This site on the bacterial PTS sugar transporter subunit IIA poses a mixed chemical problem: it is a patch of leucine, isoleucine and valine bordered by arginines and a lysine. A binder has to cover the greasy surface while accommodating the positive charges around it. All structures and binding effects here come from computation, not measurement.

Target: MPTAPFADPKIEPHLESHLRPTLFIPELRNKRKFSVLEEMVAHLAEQKVTRQAGSVLEVLRQREALGSTGVGKGIAIPHGRSTMVAERAVLLARSTRGIEFDAADGNPVHLCFLIVAPPTERDPVYLQLLAEIVRSVRLARTRQRLLEASDFDSIRSILLGQVAHE

Starting binder, 82 residues: MKFDKNKIFKAIENIFEFSEEEILEVLKEVLPGSEIYDLYVHAFRYLWKLSEEEDDDDDDDDENKKFIFNFIKILFTELLAF

In silico complex, binder last:
């Protein structure tokens, strides 16, 4: 039975190193999918993750066109790879009001994990991040605690408590 | 790297009807000899295991399985981005 998302001792959990207070939007202003994506990418540009917000946004639009990253239960994981991103980054964004994200279960999205990365086909960290996110939000109680949390430090502790050792 | 997009689309469309073995067979057909094959198989098996776990959560087991399967669809959709 695995004790971590990937039971490979050479691959350490990476969600912890990507959850940063500057890459967090406590309440998204927009309520529609692509306006929310634009809002999140503008935040990445403000934090100097990219200097070419338009290019990153286009990559995200193209990825969403292949199938919504709104996976249900209020969760979305928009993502894309762009030459305009030098280092992988995760932006956590919350909307207590809900986002019309075309999610798989037809419900609004309340928590987005935006993952942007340079274009590499052999990046095991990307797949590891996906697995860690899944484990961190799979329980309904945890998802509810994330929506009720008062600040970034609380959200970070909740997410990492679900990824930590069992 | 060249992937058979039709097989990927069919896996996505039928993901809830596939067995674990059928999904692994699609990965073998799409990623033969690929350096990322082991990474995708590893991620898929982890998510599959999560989809079969029972928990004490308020969600029923069918809804939890569907939620996890949507992450598995993301794995297949990532192959389209290559």
């Amino acid at each position: 039975m695995p004790t971590a998302p990937f039971a490979d001792p050479k691959i350490e959990p990476h969600l912890e190193s990507h959850l940063r207070p500057t890459l967090f939007i406590p309440e998204l202003r927009n309520k529609r999918k692509f306006s929310v994506l634009e809002e999140m990418v503008a935040h990445l540009a403000e934090q100097k993750v990219t200097r070419q917000a338009g290019s990153v946004l286009e990559v995200l639009r193209q990825r969403e066109a292949l199938g919504s990253t709104g996976v249900g239960k209020g969760i979305a994981i928009p993502h894309g790879r762009s030459t305009m991103v030098a280092e992988r980054a995760v932006l956590l964004a919350r909307s207590t009001r809900g986002i019309e994200f075309d999610a798989a279960d037809g419900n609004p999205v309340h928590l987005c994990f935006l993952i942007v990365a340079p274009p590499t086909e052999r990046d095991p960290v990307y797949l590891q991040l996906l697995a860690e996110i899944v484990r961190s939000v799979r329980l309904a109680r945890t998802r509810q605690r994330l929506l009720e949390a008062s600040d970034f430090d609380s959200i970070r502790s909740i997410l990492l408590g679900q990824v930590a050792h069992e | 790297m060249k992937f058979d997009k039709n097989k990927i689309f069919k896996a996505i469309e039928n993901i809830f009807e596939f067995s674990e073995e059928e999904i692994l067979e699609v990965l073998k057909e799409v990623l033969p000899g690929s350096e990322i094959y082991d990474l995708y198989v590893h991620a898929f098996r982890y998510l599959w295991k999560l989809s079969e776990e029972e928990d004490d959560d308020d969600d029923d087991d069918d809804e939890n399985k569907k939620f996890i399967f949507n992450f598995i669809k993301i794995l297949f959709t990532e192959l389209l981005a290559f």

The binder presents its third and fourth helices and the acidic loop between them. Each design modifies the best so far, called the parent.

### Design 1: F67N and F82Y

Introducing F67N and F82Y lowers the predicted affinity. The binder's Phe67, in helix 4, nestles among target Val71, Gly72, Lys73, Ile75, Val137 and Arg138. Asn67 hydrogen bonds to the backbone of Val71 and Gly72 but packs only against Lys73. At the binder's tip, Tyr82 adds a hydrogen bond to the target's Glu121 backbone. The new bonds probably cannot repay the lost burial, though the two changes are not separated here.

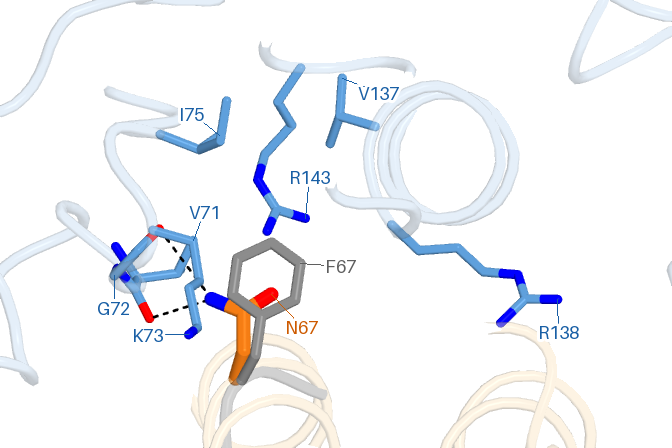
F67N, old side chain in gray and new in orange, with target residues including Val71, Gly72 and Lys73 in blue. Throughout, dashed lines are the polar contacts of just the one model drawn; the text counts only contacts that most of the models share.

### Design 2: L47M and N64R

Computed for L47M with N64R: tighter binding. In helix 3, the binder's Leu47 touches only target Val134, whereas the longer, flexible Met47 also reaches Leu130 and Ala131. In helix 4, Arg64 rests against target Arg138 despite their like charges. The binder's Asp55 and Asp57 also pick up target Arg141. Fuller hydrophobic coverage is a plausible cause, but neither change can claim the credit alone. Both carry forward.

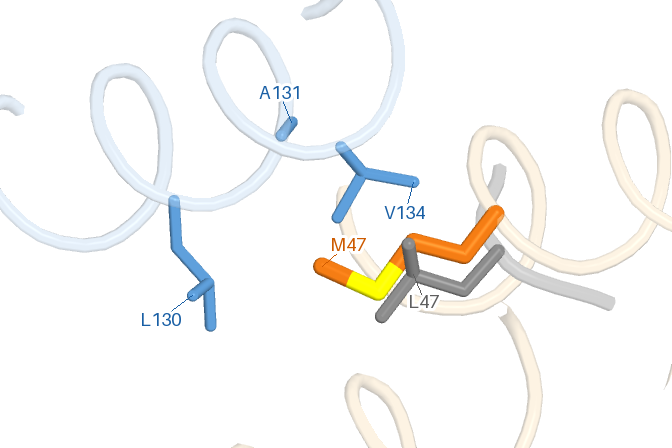
L47M with target Leu130, Ala131 and Val134.

### Design 3: D59E

For D59E, the predicted verdict is neutral. The binder's loop residue Asp59 forms salt bridges with target Lys73 and Arg143. Glu59 keeps both and adds contact with Ala140. The loop seems able to place either acid, and the parent stays.

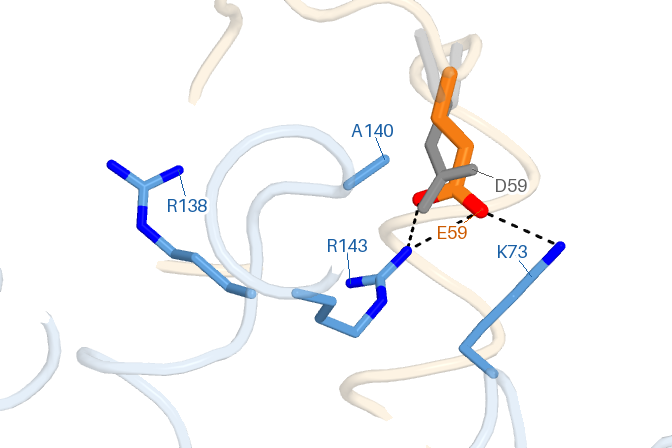
D59E with target Lys73, Ala140 and Arg143.

### Design 4: D57Q and F67V

Putting D57Q and F67V into the binder weakens its predicted binding. Loop residue Asp57 has a salt bridge to target Arg141 and hydrogen bonds to the backbone there and at Ala140. Uncharged Gln57 only grazes Arg141. Val67 is hydrophobic but small, retaining just Lys73 among the ring's target neighbors. The binder's Asp59 loses its salt bridges too, so lost charge pairing, lost packing or both could be responsible.

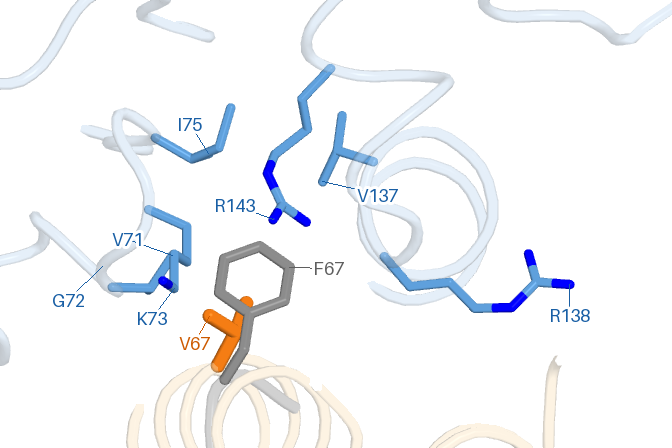
F67V with target Val71, Lys73, Ile75 and Val137.

### Design 5: E35I and L39R

Computed for E35I with L39R: essentially unaltered binding. Just before helix 3, Ile35 gives up the salt bridge from Glu35 to target Arg122. Within the helix, Arg39 lies against target Pro124 as leucine does. That particular bridge appears dispensable, unless the changes offset each other. Neither is kept.

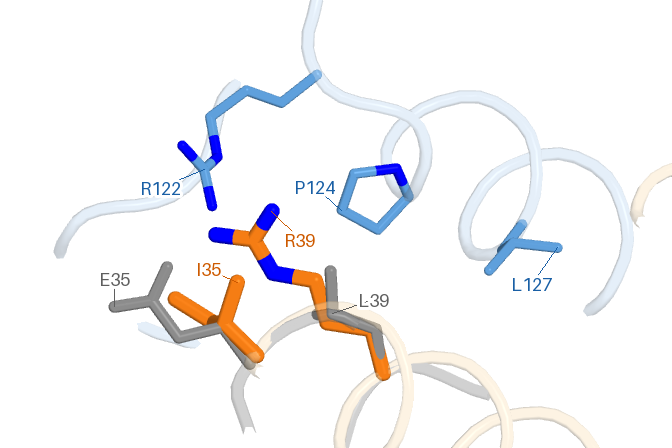
L39R and E35I with target Arg122, Pro124 and Leu127.

### Design 6: F67N

For F67N alone, the predicted verdict is a large loss. Asn67 keeps only its contact with target Lys73, this time without the backbone hydrogen bonds. The binder's Asp55 and Asp57 also lose part of their hold on the target. This isolates the importance of Phe67: the ring probably both fills its pocket and steadies the neighboring loop.

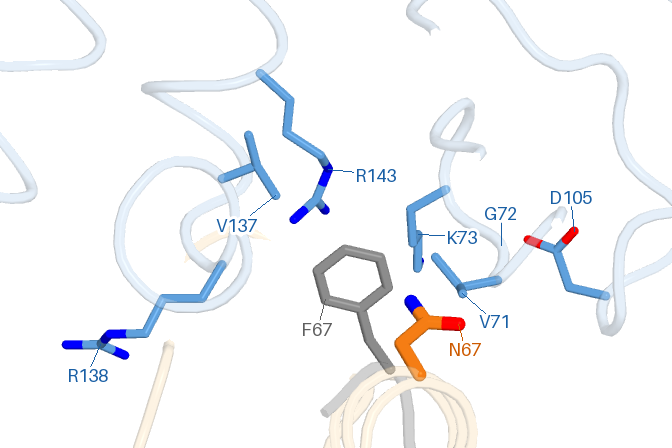
F67N with target Val71, Lys73, Val137 and Arg138.

### Design 7: V30I and Y46Q

Introducing V30I and Y46Q leaves the predicted affinity about level. Binder position 30, in helix 2, makes no lasting target contact either way. In helix 3, Gln46 trades the tyrosine's hydrogen bond to target Arg135 for one to Gln128, while still touching Ala131. An aromatic ring seems optional here. The parent stands.

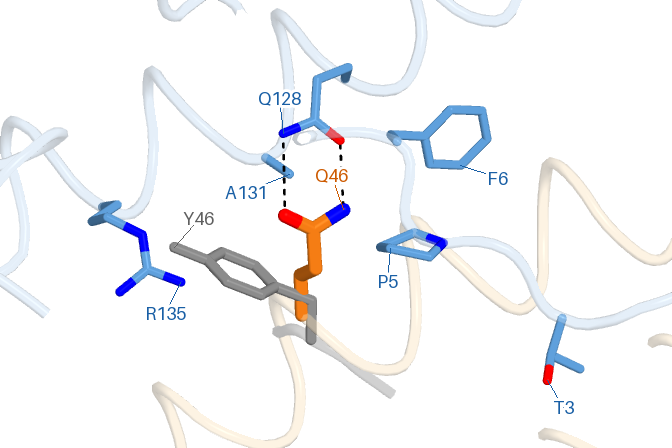
Y46Q with target Gln128, Ala131 and Arg135.

### Design 8: M47R and I74T

Computed for M47R with I74T: far weaker binding. In the parent, Met47 covers target Leu130, Ala131 and Val134, and Ile74 in helix 4 covers Thr69, Val71, Ile77 and Leu130. The variant has no reliably modelled placement, so its contacts cannot be read. Burying a charge and a hydroxyl against hydrophobic surface is likely costly, but the share of each is unknown.

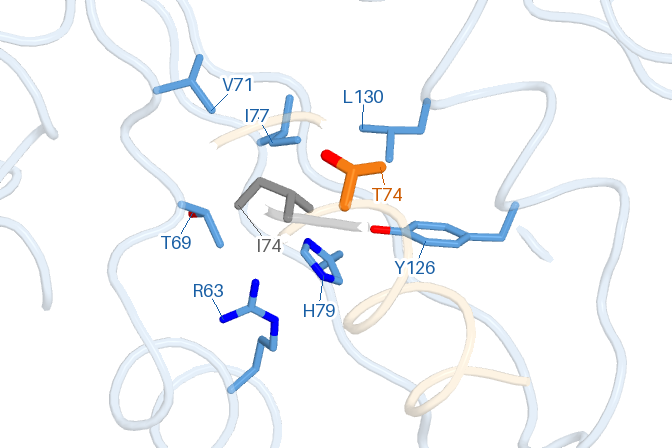
I74T, laid onto the parent's pose, with target Thr69, Val71, Ile77 and Leu130.

### Design 9: E35P and L39D

For E35P with L39D, the predicted verdict is a gain. The binder's Asp39 takes over the salt bridge to target Arg122 and keeps contact with Pro124, while Pro35 leans on Arg122. An acid may be better positioned on the helix than on the loop, and proline may stiffen the helix entrance. Design 5 loses the bridge without an evident cost, so charge pairing may be only part of the story. Both changes join the parent.

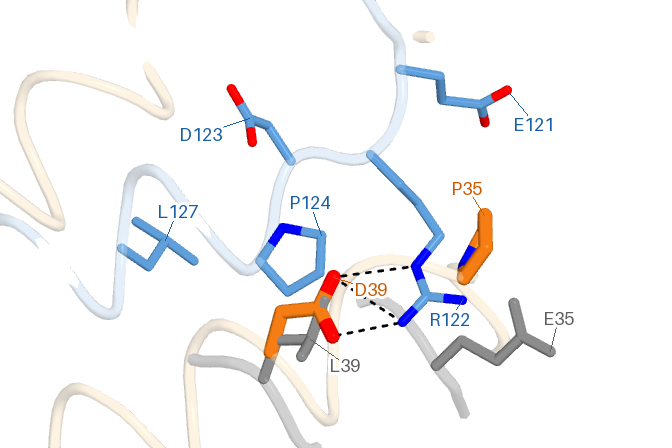
L39D and E35P with target Arg122 and Pro124.

### Design 10: H42K

With H42K in the binder, predicted affinity holds steady. His42, in helix 3, sits against target Phe6, whereas Lys42 only brushes Pro9, Lys10, Ile11 and Gln128. The binder's Tyr46 gains contacts with target Pro9 and Glu166. This edge looks adaptable, and the change is not retained.

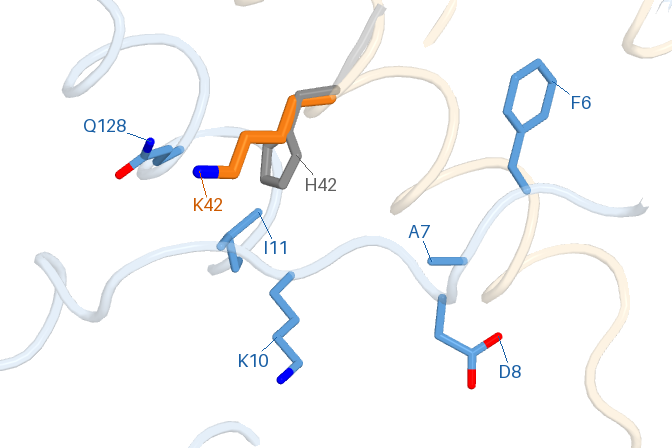
H42K with target Phe6, Lys10, Ile11 and Gln128.

### Design 11: E78D

Computed for E78D: tighter binding. Near the end of helix 4, both acids form a salt bridge with target Arg63 and a hydrogen bond with His79. Asp78 also packs against His79 and hydrogen bonds to target Tyr126, which Glu78 only touches in the parent. The binder's Leu80 meets target Leu66 as well. The shorter acid probably fits this polar cluster more snugly, with less flexibility to give up. It carries forward.

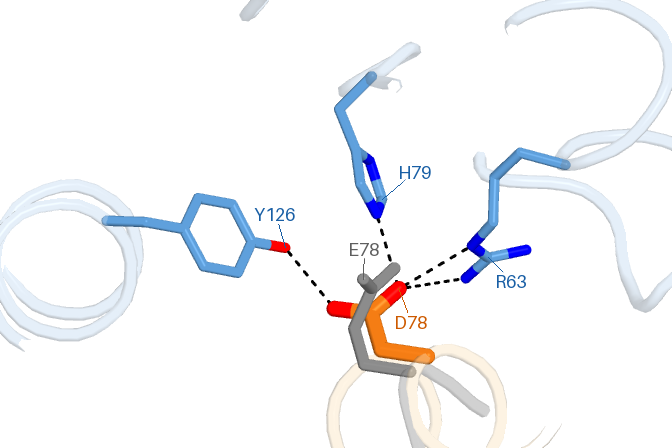
E78D with target Arg63, His79 and Tyr126.

### Design 12: I74V

For I74V, the predicted verdict is neutral. One carbon smaller, the binder's Val74 keeps target Ile77 but lets go of Thr69 and Val71. A little hydrophobic bulk can apparently be spared here. The parent keeps isoleucine.

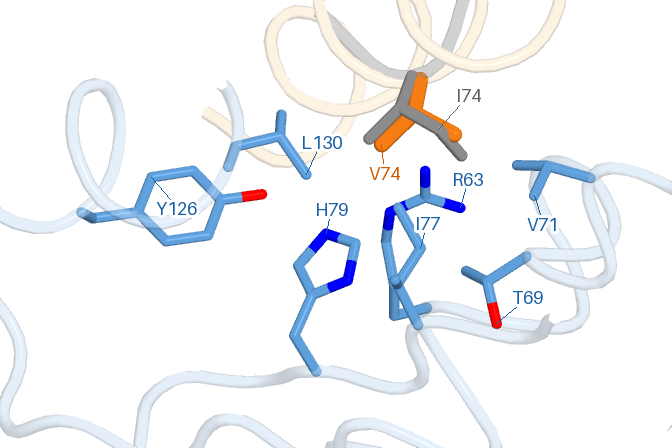
I74V with target Thr69, Val71 and Ile77.

### Design 13: Y40F and Y46R

Introducing Y40F and Y46R, both in helix 3, reduces the predicted affinity. Phe40 contacts target Leu127 just as tyrosine does. Arg46 gives up target Phe6, Ile11 and Arg135, keeps Ala131 and hydrogen bonds to Gln128. Gln46 makes those same two contacts in design 7 without a penalty, so contacts alone do not explain this. Positive charge near target Arg135 is a suspect, though Y40F cannot be excluded.

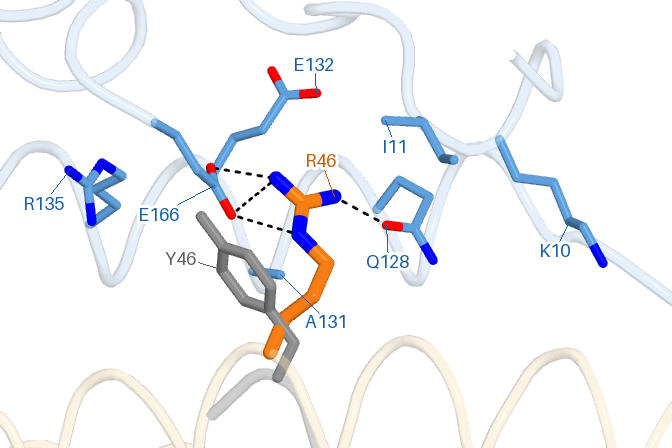
Y46R with target Ile11, Gln128, Ala131 and Arg135.

### Design 14: D56E and T77N

Computed for D56E with T77N: much the same binding. In the binder's loop, Asp56 hardly reaches target Arg141, and Glu56 hydrogen bonds to it through its own backbone. In helix 4, Asn77 loosens the threonine's contact with target Arg63 and Leu66. These effects are either minor or cancel, and neither change is kept.

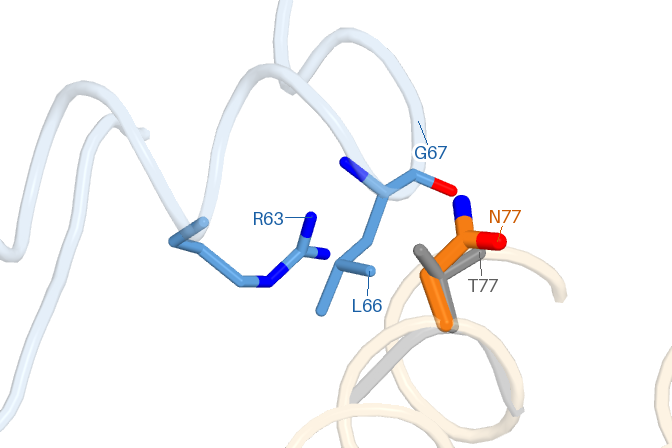
T77N with target Arg63, Leu66 and Gly67.

### Design 15: S19T

For S19T, the predicted verdict is neutral. Neither side chain at this binder loop position holds a contact with the target, so an extra methyl has little to act on. The parent remains.

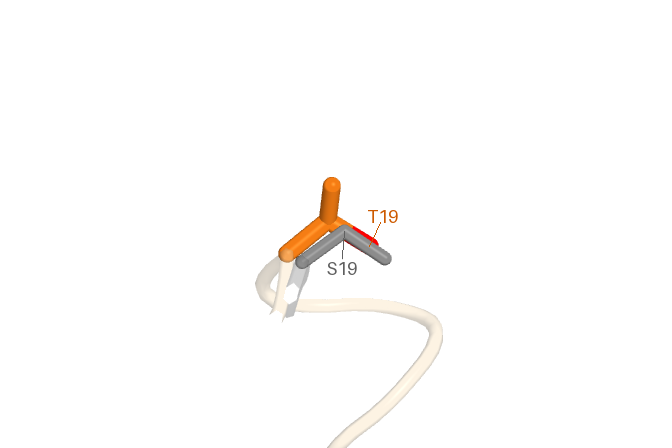
S19T, with no target residue close enough to draw.

### What this target wants

The best overall is design 11, carrying E35P, L39D, L47M, N64R and E78D. It is predicted to bind far better than the start, with a confidently modelled interface.

Final binder: MKFDKNKIFKAIENIFEFSEEEILEVLKEVLPGSPIYDDYVHAFRYMWKLSEEEDDDDDDDDERKKFIFNFIKILFTDLLAF

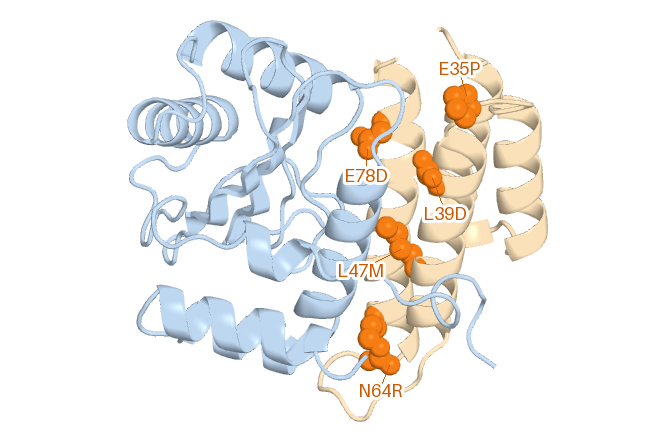
The final complex, target in pale blue and binder in pale orange, with changed side chains as orange spheres.

The predictions favor a hydrophobic center. The clearest requirement is a large ring at binder position 67, beside target Val71, Ile75 and Val137. The binder's Met47 and Phe71 cover target Leu130 and Val134, although Phe71 is never varied, and position 74 accepts isoleucine or valine.

Around that center, they favor acids facing the target's basic residues: aspartate at binder position 78 for Arg63 and its neighbors His79 and Tyr126, Asp39 (together with Pro35) for Arg122, and loop acids at 55, 57 and 59 for Arg141, Lys73 and Arg143. Binder positions 19, 30, 42, 56 and 77 appear tolerant of the changes tried.

The predictions argue most strongly against asparagine at binder position 67 and against making 47 and 74 charged or polar together. Valine at 67, removing the acid at 57 and arginine at 46 also warrant caution, though each appears only alongside another change.